# A nanobody interface with an anaerobic ribonucleoside-triphosphate reductase-activating protein

Target, from Bacillaceae: MMEIARVLSIYHDSVVDGEGLRTVIFFAGCPHYCKGCHNPRSWNIRNGREMDVQQIVKEAWNPLTDITLSGGDPFFQAEAAASVARQLKELGKNIWAYTGWTIEELRENKDPHQLELLKYVDVLVDGPFILAERDLTLSFRGSRNQRIIEMGNE

Starting nanobody: QVQLQESGGGLVQPGGSLRLSCAASGSLTSFVSMGWYRQDPGKGRELVALILSSGLTLYAGSVKGRFTISRDNAKNTVYLEMSSLKPEDTAVYYCNARNRLTPKRYEDFWGQGTQVTVSS

Predicted starting complex, target first:
Amino acid sequence: MMEIARVLSIYHDSVVDGEGLRTVIFFAGCPHYCKGCHNPRSWNIRNGREMDVQQIVKEAWNPLTDITLSGGDPFFQAEAAASVARQLKELGKNIWAYTGWTIEELRENKDPHQLELLKYVDVLVDGPFILAERDLTLSFRGSRNQRIIEMGNE
Amino acid sequence: QVQLQESGGGLVQPGGSLRLSCAASGSLTSFVSMGWYRQDPGKGRELVALILSSGLTLYAGSVKGRFTISRDNAKNTVYLEMSSLKPEDTAVYYCNARNRLTPKRYEDFWGQGTQVTVSS
């Protein structure tokens, strides 16, 4: 089955987008419009290039790294992001994901694709960037309201 | 219980070819991935190639372009076609099969290994 996503970039060997050495998939599209956003170009899904899911998995796979789903918001393209995450989990990767939703919002949205994506996420960094709560001393977060949530092995 | 049986190893000269096979038998008939790892004495197992149930193939950089992995689902068998073999490819090659227990937890099965030796 061929599924398609809009992707801004795939960046290898990051040490700032989650614990350990990681390959980061920057998905296009974000509905949050946070004031002071570090990448407002990511808001428009049309700024991403079209990639099928198998291409994304193949380009993101790196024997030395784990995976971070980031960009705009991967939960905005949840069907494709879940398929990418599932295949990377099958390849033994630890997965971090960044989202501007809170985990409570994701669970209450009742979007089956967002719920499916959550199943494959090991660590969720949730919550929107809030400029008034920006704190440059934080690891893996931009503002104090955001949380680093270990999702368990359910 | 799952059992993995490798075959096809042996001695070959540099530039030669070998075909490894691994047949899975036992209580599980479907795996999310199968593949090959190799190991030098005193070191950990190094990934060589993987094939997912979707058909997606992945290779270590050192073997890309020279090795081809394939899978016969009807026979529950994975193959590694090795060509342009180099002395650096000498290792014990282990078959791996991976089963999903939960969305985040997996179980690995391993074969006993087959020796591949590339020397003149």

Numbering runs sequentially along each chain, not by an antibody scheme. The nanobody's CDR2 and adjacent framework cover target Gln54, Val57, Lys58, Trp61 and Leu91. CDR1 and CDR3 meet the target helix bearing Lys89 and Glu90, and CDR3 extends to target Lys119 through Asp122 and Met151 through Asn153. All structures and binding effects here are computed, and none is measured.

Every mutation is in the nanobody. Each mutant is compared with the working design, the best so far, which carries forward unless replaced.

## CDR3 between target Lys89 and Asn153

The first mutant changes Tyr106, which rests against target Lys89 and Glu90, to Lys. Computed binding goes down sharply, and no reliable pose emerges. The mutation probably sacrifices useful ring packing while placing a positive charge beside the target's lysine.

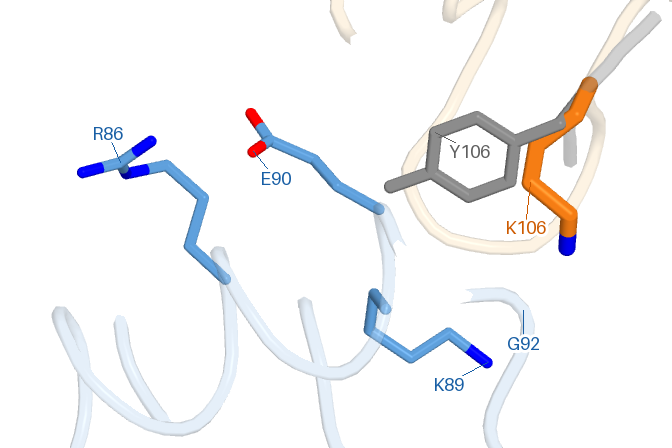
Tyr106 to Lys near target Lys89 and Glu90, with the old side chain gray, the new one orange and target residues blue. The close-ups each come from a single predicted structure, whose polar contacts are dashed; the text goes by what most predictions agree on, which may be fewer bonds.

The next combines Arg98 to His, Arg100 to Lys and Lys104 to His. Arg98 grazes target Glu90, Arg100 forms a salt bridge with it, and Lys104 hydrogen-bonds to the target backbone at Val121, Met151 and Gly152. The modelled interface deteriorates severely, leaving the pose uncertain. Shorter side chains may miss these partners, though no single mutation can be blamed.

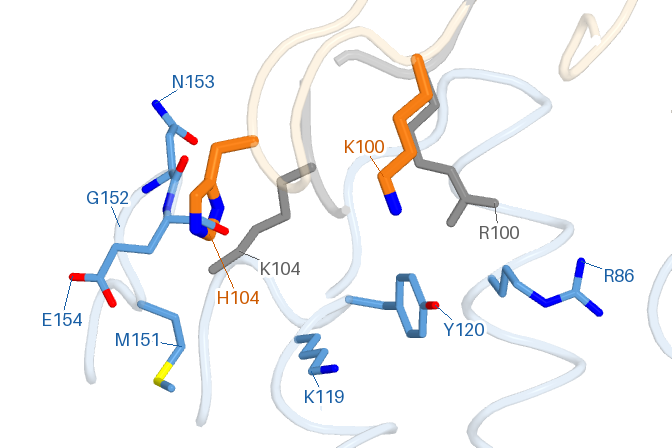
Lys104 to His and Arg100 to Lys, overlaid on the earlier pose near target Arg86, Lys119 and Met151.

Leu50 to Ile, Pro103 to Ala and Lys104 to Tyr alter, respectively, a marginal contact with target Leu91, packing on target Lys119 and Tyr120, and those backbone hydrogen bonds. The combination is predicted to be highly deleterious and has no dependable placement. Losing the flexible, charged donor at 104 is one possible cause.

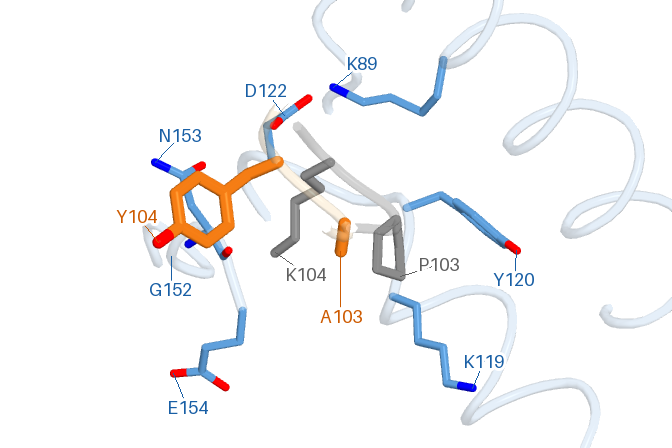
Lys104 to Tyr and Pro103 to Ala, overlaid on the earlier pose near target Lys119, Tyr120 and Asp122.

Lys104 to Arg changes only that donor, which also packs against target Lys89, Tyr120 and Asp122. It is predicted to boost binding, and this mutant becomes the working design. Arginine keeps the backbone hydrogen bonds and adds others to target Leu118 and Lys119. Its broad guanidinium group probably serves the surrounding carbonyls better than an amine can.

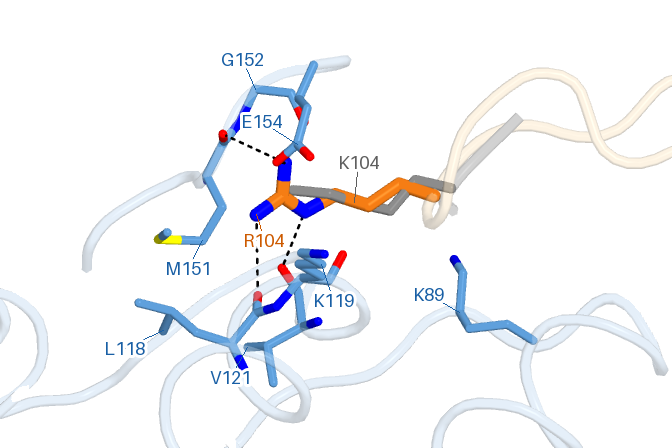
Lys104 to Arg among target Leu118, Lys119, Val121, Met151 and Gly152.

## The periphery of the binding loops

Val32 to Asp, Thr57 to Trp and Arg105 to Tyr come together. Val32 lies against target Glu90, Thr57 brushes target Lys58, and Arg105 packs on target Asn153. Computed binding goes down steeply, with no trustworthy pose. Repulsion between Asp32 and the target's glutamate is plausible, but either aromatic could also contribute.

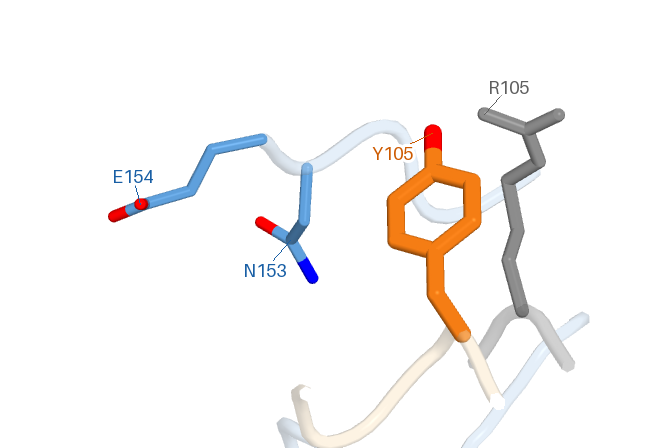
Arg105 to Tyr beside target Asn153 and Glu154.

Asn99 to Glu affects a residue without any persistent target contact. The modelled interface deteriorates badly, and the nanobody cannot be placed reliably. Contacts do not explain this; Asn99 may help shape CDR3.

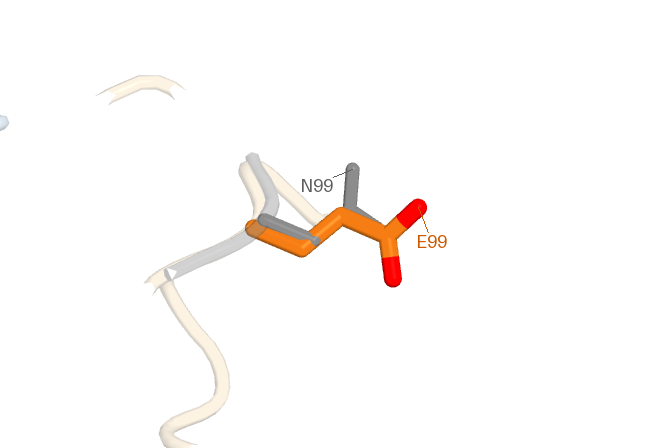
Asn99 to Glu, with no target residue close enough to draw.

Arg105 to Ile revisits the contact with target Asn153. This is predicted to diminish binding greatly, again without a settled pose. A branched hydrophobe may suit this polar edge poorly, or arginine may support the loop's conformation.

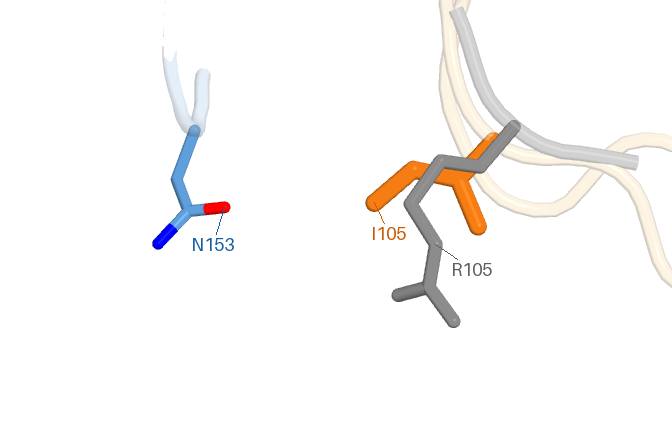
Arg105 to Ile beside target Asn153.

## CDR2 and the surface around target Leu91

Leu58 to Val is paired with Tyr106 to Phe. The leucine sits on target Trp61 and Leu91, the tyrosine on target Lys89 and Glu90. The modelled interface improves greatly, and both mutations enter the working design. Both positions keep their partners, while Leu50 now packs on target Leu91, Thr57 makes a backbone hydrogen bond with target Lys58, and Arg104 packs on target Lys89. The smaller side chains may allow closer seating, but their contributions cannot be separated.

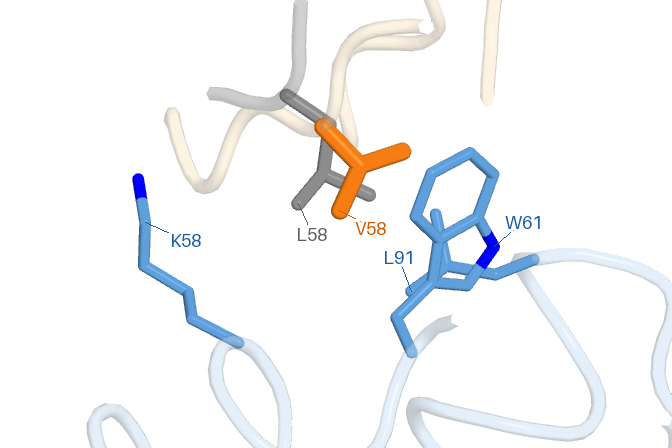
Leu58 to Val near target Lys58, Trp61 and Leu91.

Another mutant carries Tyr59 to Phe, Arg98 to Lys and Pro103 to Phe. Tyr59 skims target Trp61, Arg98 now hydrogen-bonds to the backbone of target Glu90, and Pro103 lies on target Lys119 and Tyr120. The set is predicted to be strongly deleterious. The phenylalanines retain their predecessors' contacts, but Lys98 loses the hydrogen bond. Thr102 and Arg104 also lose bonds to the backbone of target Glu154 and Leu118, respectively, and Leu56 leaves target Lys58, suggesting a wider shift.

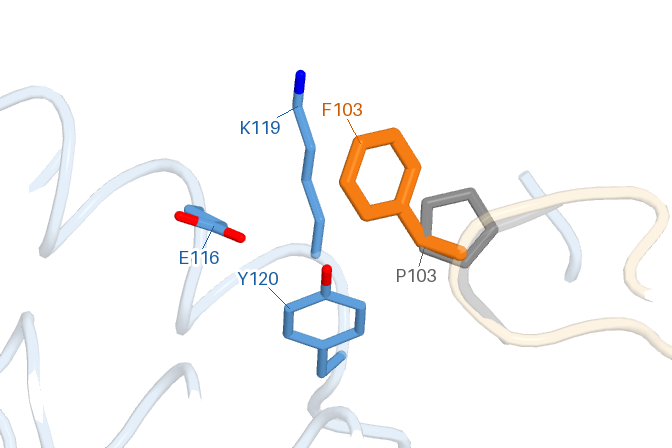
Pro103 to Phe near target Glu116, Lys119 and Tyr120.

Ser30 to Arg, Ser33 to Ala and Thr57 to Ala follow. Ser30 has no stable contact, Ser33 hydrogen-bonds to the backbone of target Glu90, and Thr57 has its backbone bond with target Lys58. Computed binding goes up, so the working design takes all three. Arg30 gains no lasting partner and the alanines only graze the target, so the contacts leave the gain unexplained.

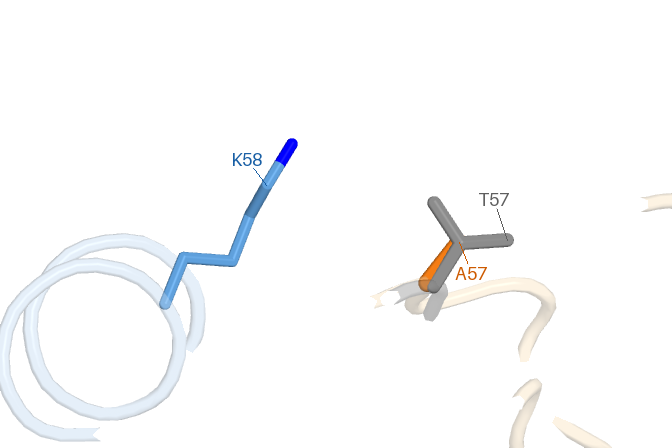
Thr57 to Ala beside target Lys58.

## The CDR3 tip and its neighbours

Arg104 to Asn replaces the side chain bonded to the target backbone at Lys119, Val121, Met151 and Gly152. The mutation is predicted to diminish binding. Asparagine makes only glancing contacts, and Arg105 loses target Asn153. The amide is probably too short to span the site.

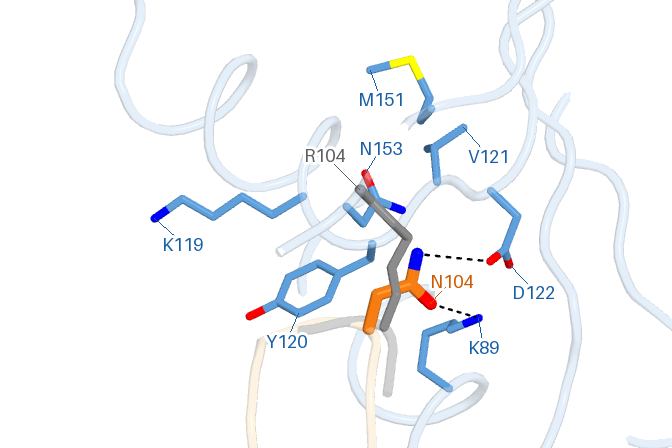
Arg104 to Asn near target Lys119, Val121, Asp122 and Met151.

Pro103 to Ile changes the residue resting on target Lys119 and Tyr120. Computed binding goes down. Isoleucine keeps that packing and Arg104 gains a salt bridge with target Asp122, but Arg105 parts from target Asn153. The branched residue may subtly reshape the loop.

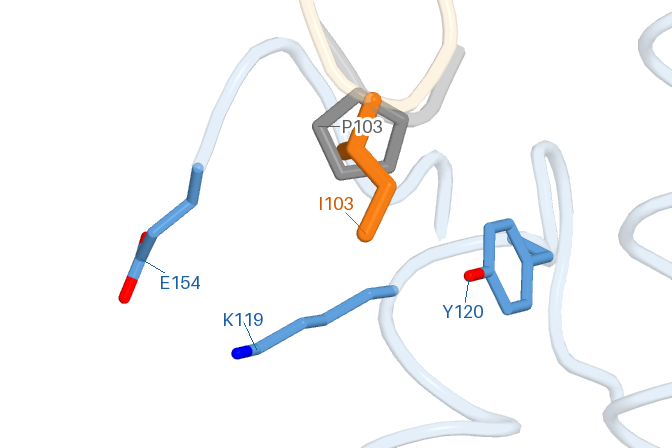
Pro103 to Ile near target Lys119, Tyr120 and Glu154.

Pro103 to Glu, against the same target pair, is predicted to be roughly neutral and is not retained. Packing persists, so proline's ring appears dispensable. Glutamate's unbranched stem, or its charge near target Lys119, may fit better than isoleucine's bulk.

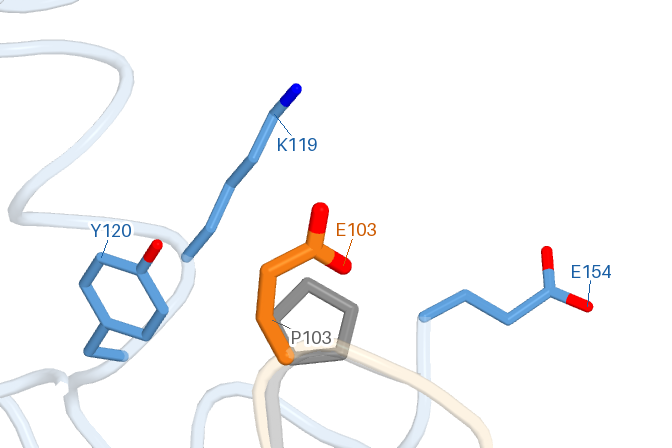
Pro103 to Glu near target Lys119, Tyr120 and Glu154.

Leu50 to Trp joins Pro103 to Ile, altering contacts with target Leu91 and with target Lys119 and Tyr120. The modelled interface deteriorates severely. Both residues keep their partners, and Arg104 again bridges to target Asp122. Because Ile103 alone costs less, tryptophan likely adds a penalty, perhaps through crowding.

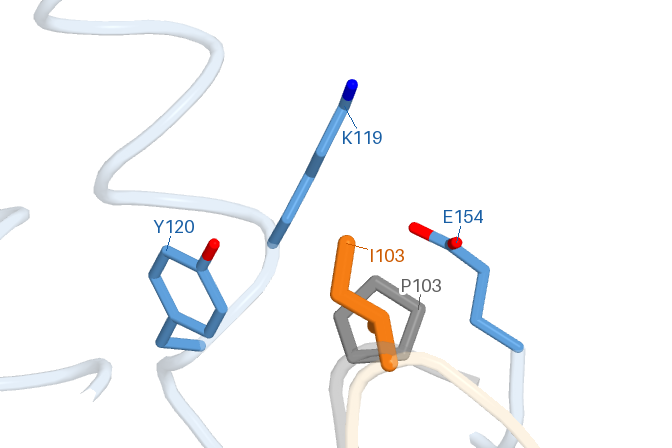
Pro103 to Ile, in the double mutant, near target Lys119 and Tyr120.

Ser54 to Thr and Thr102 to Gly modify faint contacts, the former with target Gln54 and the latter with target Asn153 and Glu154. Computed binding is essentially unchanged, and the working design stands. Both positions remain peripheral. Arg104 gains the salt bridge to target Asp122 and a backbone hydrogen bond with target Glu154, so added bonds need not mean stronger predicted binding.

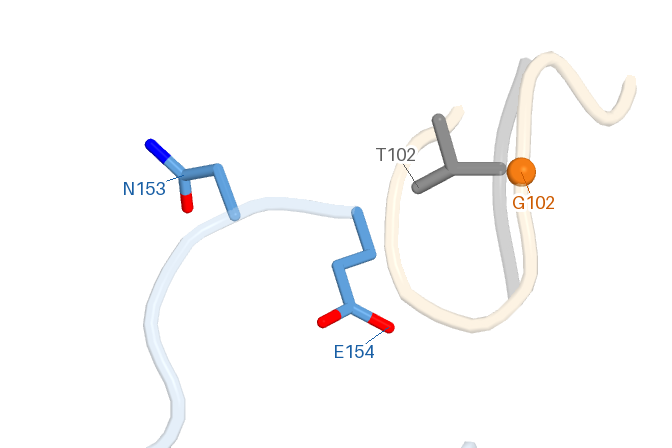
Thr102 to Gly beside target Asn153 and Glu154.

## Contacts around target Glu90

Val32 to Ala, Arg104 to Ser and Phe106 to Ser shrink the residues covering target Glu90, the backbone carbonyl site and target Lys89. Together they are predicted to diminish binding drastically, and no credible pose remains. The combined loss of packing and reach is the likely cause.

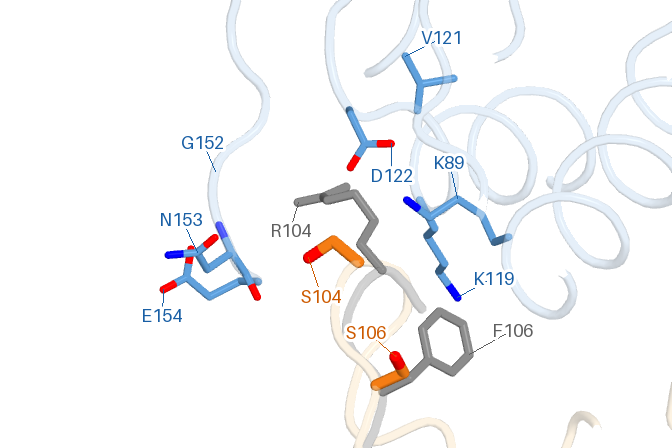
Arg104 to Ser and Phe106 to Ser, overlaid on the earlier pose near target Lys89, Lys119 and Val121.

Arg100 to Asn, Pro103 to Asn and Phe106 to Gln replace the salt bridge to target Glu90, the packing on target Lys119 and Tyr120, and the ring over target Lys89 and Glu90. Computed binding goes down sharply, and the pose is unresolved. Neutral amides presumably replace neither charge nor ring, although the individual costs are unknown.

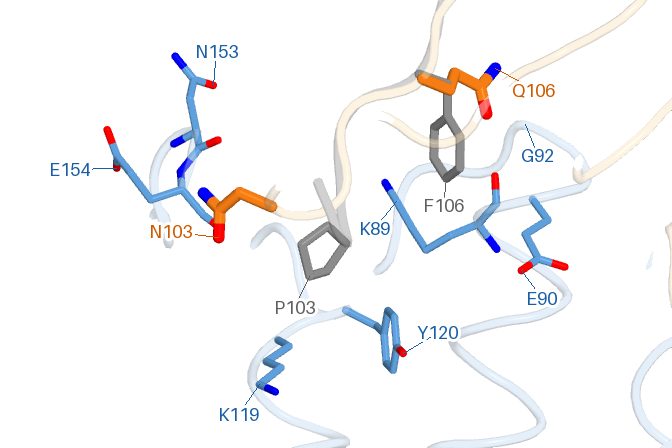
Pro103 to Asn and Phe106 to Gln, overlaid on the earlier pose near target Lys89, Glu90 and Tyr120.

## What the target wants from a binder

The best design carries Ser30 to Arg, Ser33 to Ala, Thr57 to Ala, Leu58 to Val, Lys104 to Arg and Tyr106 to Phe. Its interface is confidently modelled, and its predicted binding far exceeds that of the starting nanobody.

Best design: QVQLQESGGGLVQPGGSLRLSCAASGSLTRFVAMGWYRQDPGKGRELVALILSSGLAVYAGSVKGRFTISRDNAKNTVYLEMSSLKPEDTAVYYCNARNRLTPRRFEDFWGQGTQVTVSS

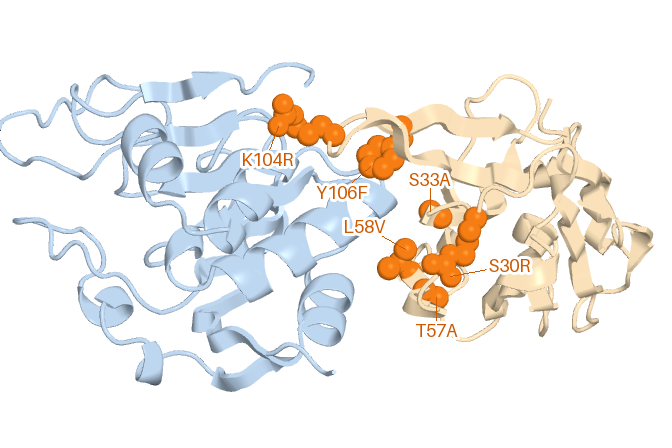
The final complex, with the target pale blue, the nanobody pale orange and side chains that differ from the start as orange spheres.

The predictions favor a long, positively charged donor at nanobody position 104, preferably arginine, to reach the target backbone at Lys119, Val121, Met151 and Gly152. They favor an aromatic ring at 106 over target Lys89 and Glu90. Val32, Arg98 and Arg100 also engage that glutamate and appear worth keeping, although they are only ever mutated in combination.

Along target Val57, Trp61 and Leu91, the favored design uses aliphatic packing from Leu47, Leu50, Leu52, Leu56 and Val58. Nanobody position 103 accepts proline or glutamate, and 54 and 102 tolerate the modest changes tried. The predictions argue against a short side chain at 104, lysine at 106, tryptophan at 50, isoleucine at 103 or 105, and glutamate at 99, where Asn99 appears to matter despite having no steady contact with the target.